# Design review: an antibody Fv against a Nocardia DUF4351 domain-containing protein

Target, a DUF4351 domain-containing protein from Nocardia: MTVSDTSEADLLPLVDQLGPPAKEAIVTTAERLRAEGEARGEARGKARGRAEALIELLTVKFDSLPTHIIETVHAGTPEQVRTWTARILTATTLDEIFA

Starting Fv, with each chain numbered sequentially: VH: QVQLPESGPRLVKPSETLSLTCSVSGESISSTNIHWTWIRQHPGKGLEWIGNIYSTGLAVYSPSLKTRLTISIDTSKNQFYLRLNSATAADTAVYYCARIVRSRNSGGGLISGERVWGQGTTVTVSS VL: DIVMTQSPLSLPVTPGEPASISCRSSQSVVDSDGYSFVDWYLQKPGQSPQLLIYLASNRASGVPDRFSGSGSGTYFTLKISRVEAEDVGVYYCMQHYYLPYTFGQGTKVEIK

In silico complex, binder last:
């Protein structure tokens, strides 16, 4: 549903004054913006799932976690989270994981 | 001025789900450096942390409640939620939502005024 | 879990006199930069907790200067230099260095 996009809703009243080619261009733009929003949502969901998994593994290995570790994982890029997760197998301290 | 009113049913039957809403006003719930918190206080007793949630949906839970607990967030409504399944009389308490962040920013500086509490809502679990 | 132990649990006071409350953590709640992650709250009758002191020694905005906090490591103290009638209520220390966050049992301050 492309009509829920705020950008599309703002443009529709003006488009009614234009011919079919302009209306189609606006609809196509709205579809692209919606698709980009969905892709960002899916990527964000995967990143959250990886961060949650990392926190679970850290909790199993280290027991009580300092709150700054949660904040560090929350702020981590997908690449950083992947790197930190890989280090769990060999690390003996939290510092070794987040170095 | 940030306010965090709690709302939801005040009576819950045993085995049912305790559900509460915290409505945040005066500030956007979407800030990435802030986490949102549920805390409860049993009758005549002290305070117990329940869990935290970030605007991304990442949540951490008290180990004692983790198996029954879900905290969720809806940034479009500026609200976050508490669901506690399989309620028992031991869950009778005043429930607070709060903004309790660490007192330091990422640069090592201090952040005063980072703690805001709701007024609290009493939930009774009984037949 | 980090246990926070307050003393005393009941503290009758006379207005105008000093008061002191202590809080001990079962292990260190200090970060690598030396900050102690202990806050002090006052819960007046019928109200939600209000912040008095953060990071062991920093007075929160709007809190009178008769309130002060000190301590490091595992031992922390809240002092009221001259108690006033509006200071009655239950005082809590809280650590937020480790999850779960944990509170002391509370110290009930009342006028004797």
């Amino acid at each position: 549903m492309t009509v829920s996009d705020t950008s599309e809703a703002d443009l529709l009243p003006l488009v009614d004054q234009l011919g079919p080619p302009a209306k189609e261009a606006i609809v196509t733009t709205a579809e692209r913006l919606r698709a980009e929003g969905e892709a960002r949502g899916e990527a964000r969901g995967k990143a959250r799932g990886r961060a949650e998994a990392l926190i679970e593994l850290l909790t199993v290995k280290f027991d009580s976690l300092p709150t700054h570790i949660i904040e560090t994982v929350h702020a981590g890029t997908p690449e950083q989270v992947r790197t930190w997760t890989a280090r769990i197998l060999t690390a003996t301290t939290l510092d070794e994981i987040f170095a | 001025q940030v306010q965090l009113p709690e709302s939801g049913p005040r009576l819950v039957k045993p085995s049912e789900t305790l559900s509460l809403t915290c409505s945040v006003s005066g500030e956007s719930i979407s800030s990435t450096n802030i986490h949102w918190t549920w805390i409860r206080q049993h009758p005549g007793k002290g305070l117990e942390w329940i869990g935290n949630i970030y605007s991304t949906g990442l949540a951490v839970y008290s180990p004692s409640l983790k198996t029954r607990l879900t905290i969720s967030i809806d940034t479009s409504k500026n609200q976050f939620y508490l669901r506690l399944n399989s309620a028992t009389a031991a869950d009778t308490a005043v429930y607070y939502c709060a903004r309790i962040v660490r007192s330091r920013n990422s640069g090592g500086g201090l952040i005063s005024g980072e703690r805001v509490w709701g007024q609290g809502t009493t939930v009774t679990v009984s037949s | 879990d980090i246990v926070m132990t307050q003393s005393p649990l009941s503290l009758p006071v006379t207005p105008g006199e000093p008061a002191s409350i202590s809080c001990r953590s079962s292990q260190s709640v200090v970060d690598s930069d030396g900050y102690s992650f202990v806050d002090w709250y006052l819960q007046k009758p019928g109200q939600s907790p209000q912040l008095l002191i953060y990071l062991a020694s920093n007075r929160a905005s709007g809190v009178p200067d008769r309130f002060s906090g000190s301590g490091s490591g595992t031992y922390f103290t809240l002092k009221i230099s001259r108690v006033e009638a509006e200071d009655v209520g239950v005082y809590y220390c809280m650590q937020h260095y480790y999850l779960p966050y944990t509170f002391g049992q509370g110290t009930k301050v009342e006028i004797k």

All structures and binding effects described here are computed predictions, not measurements.

1. In this binder, heavy H35F/R102L is predicted to reduce binding relative to the starting design, which remains the reference. Heavy Arg102 in CDR-H3 forms a salt bridge with target Glu71, which heavy His35 in CDR-H1 grazes. The variant has no reliable pose, so the loss of this charge pair is only a possible cause.

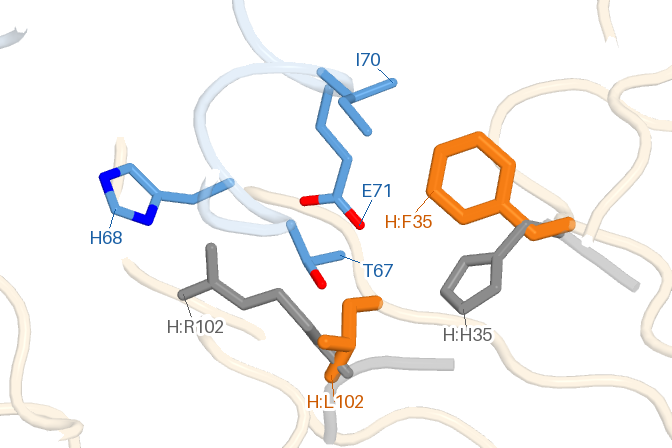
Heavy H35F/R102L near target Thr67, His68, Ile70 and Glu71, with old side chains gray, new ones orange and target residues blue. In every panel, a dashed line is a polar contact in that particular model; the description keeps to bonds found in a majority of the models.

2. Heavy T32R/G109T probably improves binding, as modelled, and becomes the reference. Neither position had a steady contact. Heavy Arg32 in CDR-H1 now just reaches target His74, while heavy Thr109 still makes none. Elsewhere, heavy Arg102 gains packing against target Thr67, and light Asp1 a backbone hydrogen bond with target Ser64. Neither mutation can be credited alone.

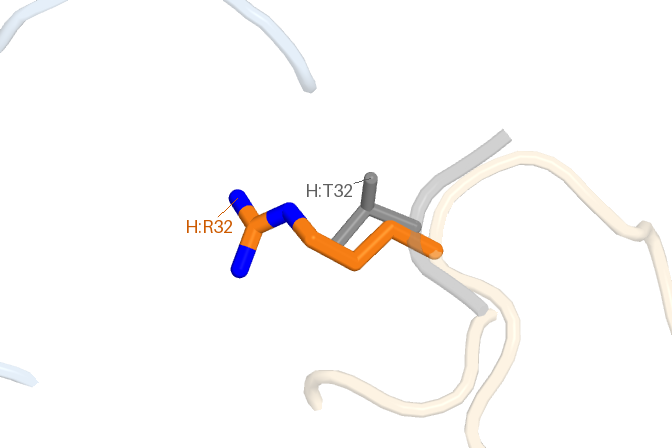
Heavy T32R, with no target residue close enough to draw.

3. The heavy L110S and light D33H mutations compromise predicted affinity for the target and are dropped. These positions, in CDR-H3 and CDR-L1, make no steady target contact before or after, so the contacts do not explain the loss.

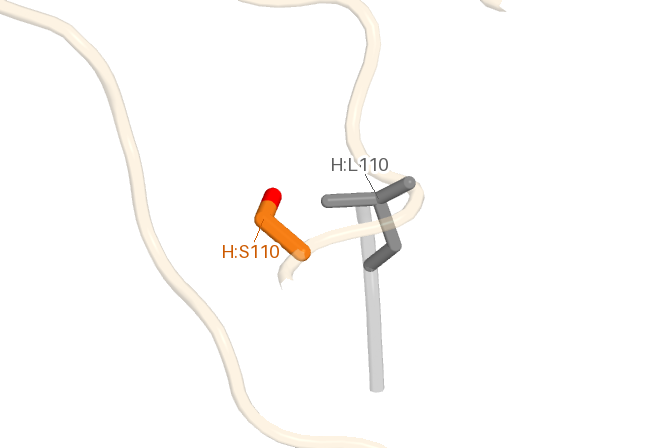
Heavy L110S, with no target residue within drawing range.

4. According to the prediction, heavy H35F with light Y98M makes the binder far worse at holding the target. In the reference, light Tyr98 in CDR-L3 lies against the target loop of Ser64, Leu65 and Pro66, and heavy His35 brushes target Thr67 and Glu71. The variant cannot be placed confidently, leaving the cause unclear.

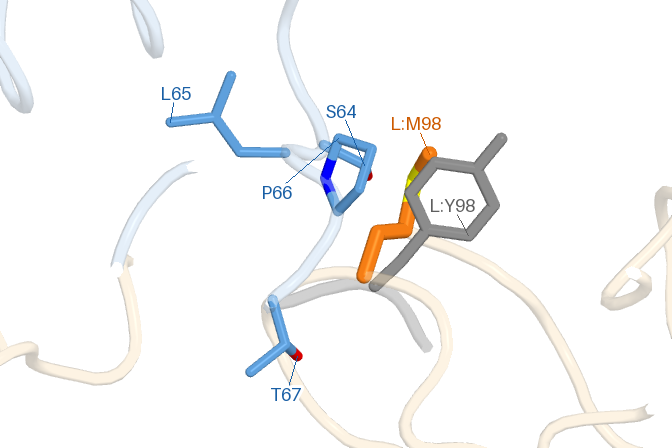
Light Y98M laid onto the reference pose, beside target Ser64 to Thr67.

5. The computed affinity conferred by heavy Y54V/T56R with light Y97K trails far behind that of the reference. Heavy Tyr54 and Thr56 in CDR-H2 both contact target His74, the threonine also hydrogen-bonding to it. Light Tyr97 rests on target Pro66 and His68 and pairs its backbone with that of Thr67. No dependable pose emerges, perhaps because two aromatic packing surfaces go at once.

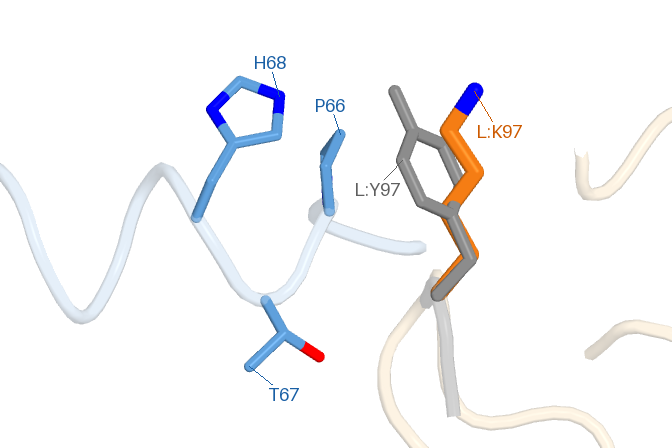
Light Y97K laid onto the reference pose, beside target Pro66, Thr67 and His68.

6. In this binder, heavy H35K/R102A with light Y97N sharply reduces predicted binding. Alanine cannot keep the salt bridge to target Glu71, and asparagine offers target Pro66 and His68 less surface than tyrosine. A lysine at heavy 35, near that glutamate, apparently does not compensate, though the variant's pose is uncertain.

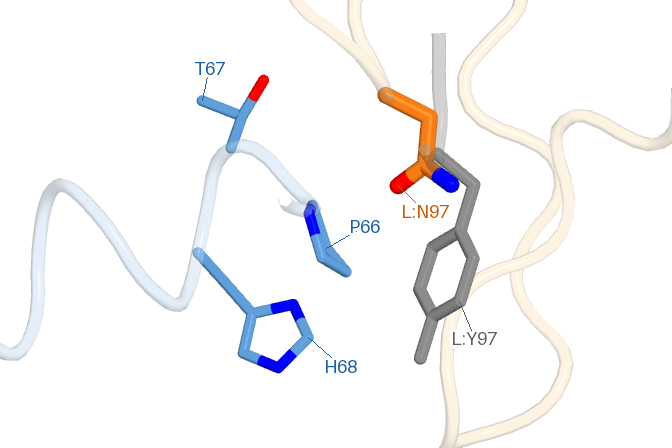
Light Y97N beside target Pro66, Thr67 and His68.

7. Heavy T56P/G57W with light L99T is expected to impair binding severely. Proline removes the hydroxyl at heavy 56, beside target His74, and tryptophan adds bulk where heavy Gly57 skims target Arg48 and Glu52. Threonine shortens light Leu99, which packs against target Ile70. With no trustworthy pose, any of these could be responsible.

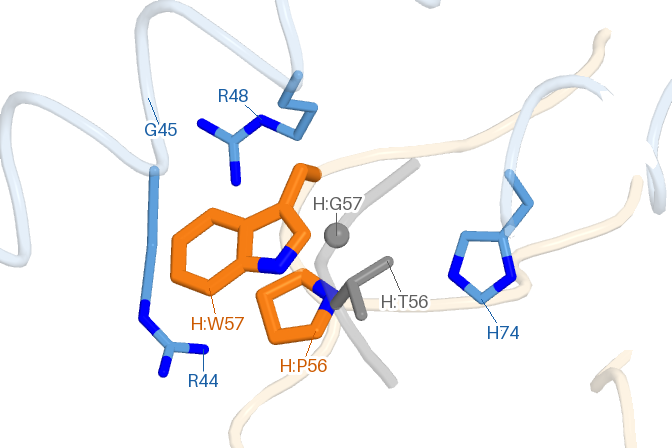
Heavy T56P/G57W laid onto the reference pose, near target Arg44, Gly45, Arg48 and His74.

8. The heavy R104S and light Y97Q/Y98G mutations greatly compromise modelled affinity. Heavy Arg104 has no steady contact in the reference, whereas the two light tyrosines cover the target from Ser64 to His68. Removing both rings and adding a flexible glycine may loosen CDR-L3, but no reliable pose is available to show it.

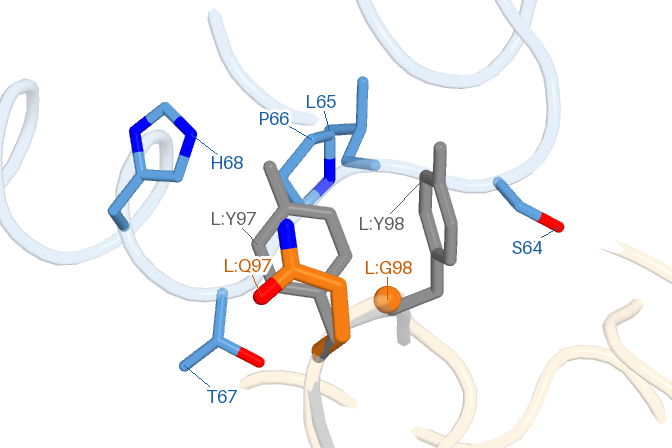
Light Y97Q/Y98G laid onto the reference pose, along target Ser64 to His68.

9. According to the prediction, heavy I34D/R102L with light L99D leaves the binder much worse at holding the target. Heavy Ile34 has no steady target contact, but a charge there could disturb the antibody's own packing. The variant also gives up the salt bridge to target Glu71 and puts a carboxylate where leucine met the nonpolar target Ile70. Its placement is unresolved.

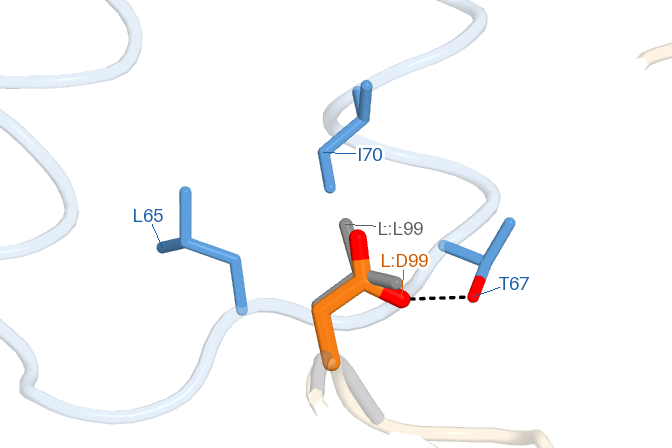
Light L99D near target Leu65, Thr67 and Ile70.

10. The predicted affinity conferred by heavy L58S/V60S/R104P falls far below that of the reference. In CDR-H2, heavy Leu58 contacts target Ala51, Glu52, Ile55 and His74, and heavy Val60 meets target Ile55 and Ile70. Two serines would thin this nonpolar patch, and proline might bend CDR-H3. Without a credible pose, these explanations remain guesses.

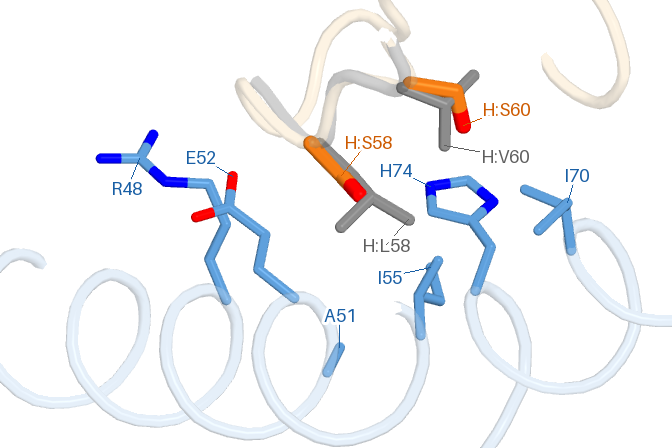
Heavy L58S/V60S laid onto the reference pose, near target Ala51, Glu52, Ile55, Ile70 and His74.

11. In this binder, heavy T56N/L58Q with light L99F leaves predicted binding about the same, and the reference stays. Heavy Asn56 keeps the hydrogen bond to target His74, heavy Gln58 lies against target Arg48 and His74, and light Phe99 contacts target Thr67 and Ile70 without leucine's backbone bond to Leu65. The pose shifts: heavy Val60 loses its packing and heavy Arg102 leaves target Thr67, while heavy Arg32 engages target Ala75, Gly76 and Thr77. Gains and losses seem to cancel.

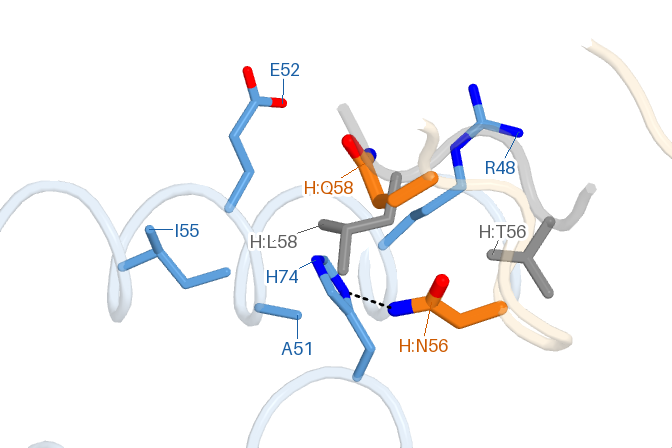
Heavy T56N/L58Q near target Arg48, Ala51, Glu52, Ile55 and His74.

12. Heavy G57S/A59S with light Y97L is computed to impair binding heavily. Heavy Gly57 and Ala59 only graze the target around Glu52, where larger side chains may fit poorly. Leucine keeps light 97 hydrophobic but lacks the flat ring that meets target Pro66 and His68. The pose is too uncertain to show which change matters.

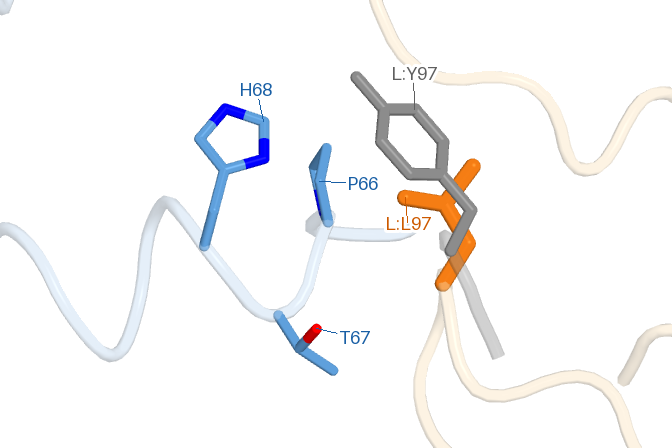
Light Y97L beside target Pro66, Thr67 and His68.

13. The heavy H35F/R102L and light Y101W mutations badly compromise predicted affinity. The heavy pair from variant 1 again removes the salt bridge to target Glu71, and tryptophan enlarges a CDR-L3 residue that lightly touches target Thr67. Crowding is plausible, but the variant has no dependable pose.

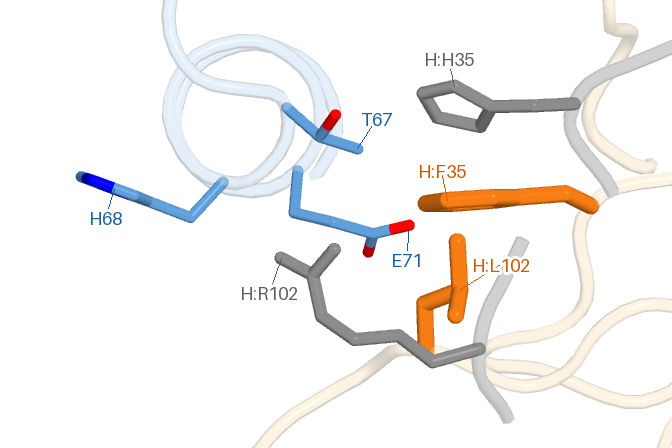
Heavy H35F/R102L near target Thr67, His68 and Glu71.

14. According to the prediction, heavy L58G/L110S with light Y98M makes the binder far better at holding the target, and this becomes the reference. Heavy Gly58 only skims the target, light Met98 keeps target Leu65 and Pro66 but not Ser64, and heavy 110 still has no steady contact. The pose shifts, so that heavy Arg32 lies against target Ala75 and hydrogen-bonds to the Gly76 backbone, and heavy Tyr54 gains target Ile70. Heavy Val60 loses its packing, and heavy Arg102 leaves target Thr67. Removing the side chain at heavy 58 may allow this resettling, though no variant isolates it. Both accompanying mutations appeared in losing variants, so context seems to matter.

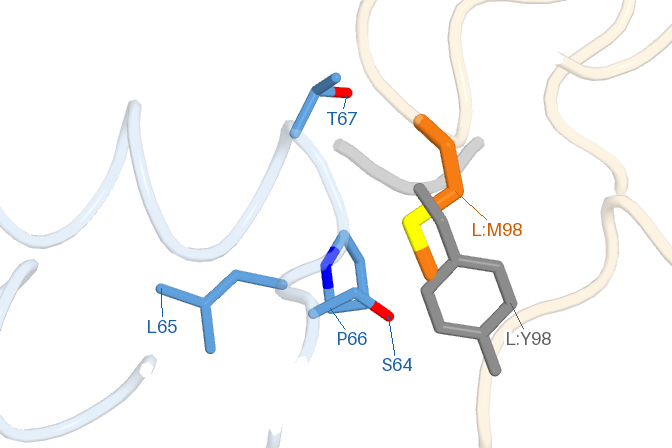
Light Y98M beside target Ser64 to Thr67.

15. The modelled affinity conferred by heavy S31N/H35F with light D33H exceeds that of the reference, and all three are carried forward. Heavy Phe35 packs against target Glu71 as histidine did, light His33 newly brushes target Asp95, and heavy 31 remains without steady contact. Heavy Arg32 adds a hydrogen bond to the backbone of target Ala75. Removing a negative charge near target Asp95 may help in this pose, although light D33H and heavy H35F both featured in losses before the shift.

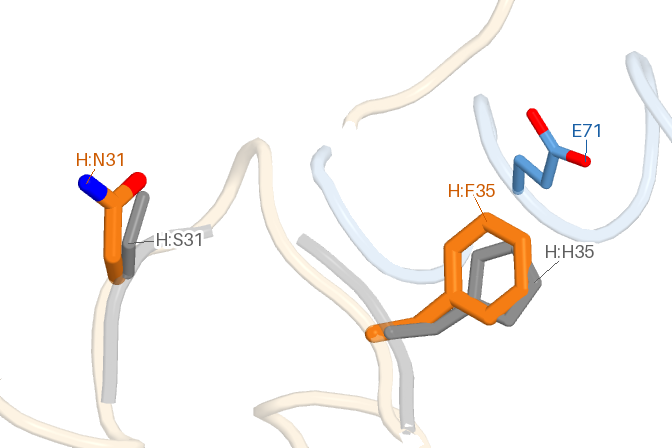
Heavy S31N/H35F with target Glu71.

16. In this binder, heavy R102L/G107S/S112P does not appreciably alter predicted binding and is not kept. Heavy Arg102 by now packs against target Glu71 and Ala75 without a salt bridge, which may be why leucine, retaining the Glu71 contact, is tolerated. Heavy Ser107 and Pro112 pick up glancing contacts, heavy Thr109 meets target Thr72 and Phe98, and heavy Ser110 gains a backbone hydrogen bond with target His68. Against this, light Ser32 loses its bond to target Asp95.

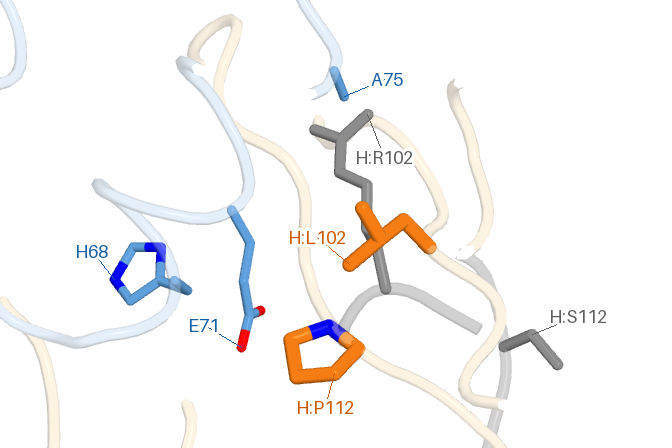
Heavy R102L/S112P near target His68, Glu71 and Ala75, with the old binder laid onto the new pose.

17. Heavy G58N/R102Y with light S32N is expected to impair binding greatly. Heavy Asn58 presses on target His74, heavy Tyr102 keeps arginine's packing and bonds to the backbone of target Glu71, and light Asn32 keeps the bond to target Asp95. Further hydrogen bonds appear elsewhere, but heavy Thr56 leaves target Ala47 and Arg48, and heavy Arg32 loses its bond to target Ala75. A side chain at heavy 58 may displace CDR-H2, though the contacts do not clearly explain so large a loss.

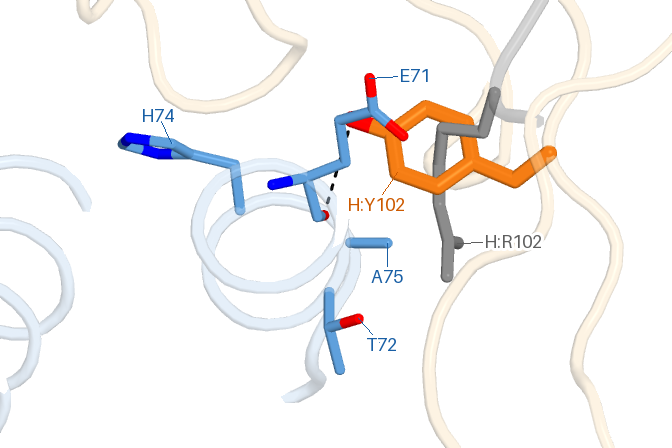
Heavy R102Y near target Glu71, Thr72, His74 and Ala75.

18. The heavy R32M/R102G/S103Y mutations severely compromise computed affinity. Methionine cannot donate arginine's hydrogen bonds to the backbone of target Ala75 and Gly76, glycine gives up the packing on target Glu71 and Ala75, and tyrosine adds bulk where serine just reached Glu71. Each may contribute, but no reliable pose is found.

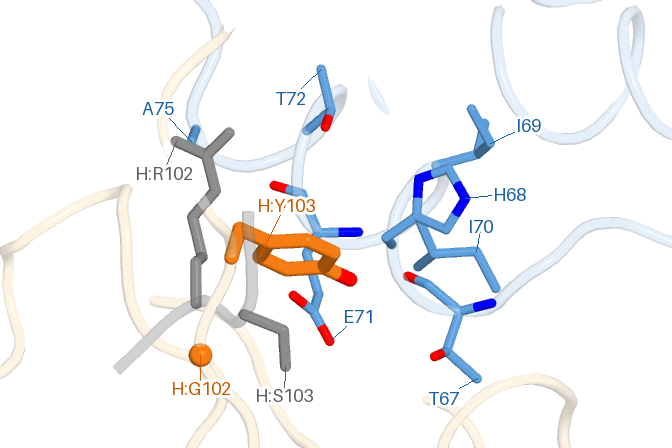
Heavy R102G/S103Y laid onto the reference pose, near target Thr67 to Thr72 and Ala75.

The best design is variant 15, which carries heavy S31N/T32R/H35F/L58G/G109T/L110S and light D33H/Y98M. Its interface is modelled with confidence, and its predicted binding is far better than that of the starting design.

Final sequence: VH: QVQLPESGPRLVKPSETLSLTCSVSGESISNRNIFWTWIRQHPGKGLEWIGNIYSTGGAVYSPSLKTRLTISIDTSKNQFYLRLNSATAADTAVYYCARIVRSRNSGGTSISGERVWGQGTTVTVSS VL: DIVMTQSPLSLPVTPGEPASISCRSSQSVVDSHGYSFVDWYLQKPGQSPQLLIYLASNRASGVPDRFSGSGSGTYFTLKISRVEAEDVGVYYCMQHYMLPYTFGQGTKVEIK

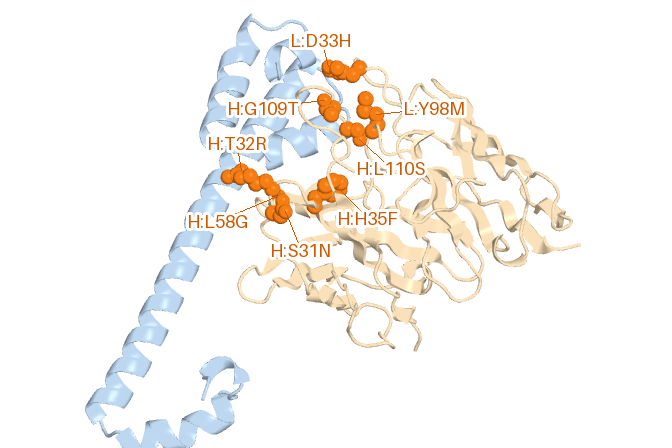
The whole final complex, with the target pale blue, the binder pale orange and side chains that differ from the start as orange spheres.

On the target's helical stretch from Ile70 to Ala75, the predictions favor aromatic packing from heavy Tyr54 and Phe35, with an arginine at heavy 32 long enough to hydrogen-bond to the backbone of target Ala75 and Gly76. They favor a small polar side chain at heavy 56 for target His74 and, in the final pose, glycine at heavy 58. Heavy 102 packs against target Glu71: arginine serves throughout, while leucine is tolerated only in a variant made after the pose shift.

Around target Leu65 to His68, they favor tyrosine at light 97, backbone hydrogen bonds from light His96 and Tyr97 to target Thr67, and nonpolar side chains at light 98 and 99. Light Tyr101 also meets target Thr67, light Phe37 and heavy Arg104 cover target His68, and at the edges light Ser32 and heavy Thr75 bond to target Asp95 and Arg44 respectively.

The predictions disfavor every variant that replaces light Tyr97 or heavy Gly57, or makes light 99 polar. Because all mutations come in combinations, these are cautions rather than proven rules, and a mutation from a losing variant can merit another try with different partners.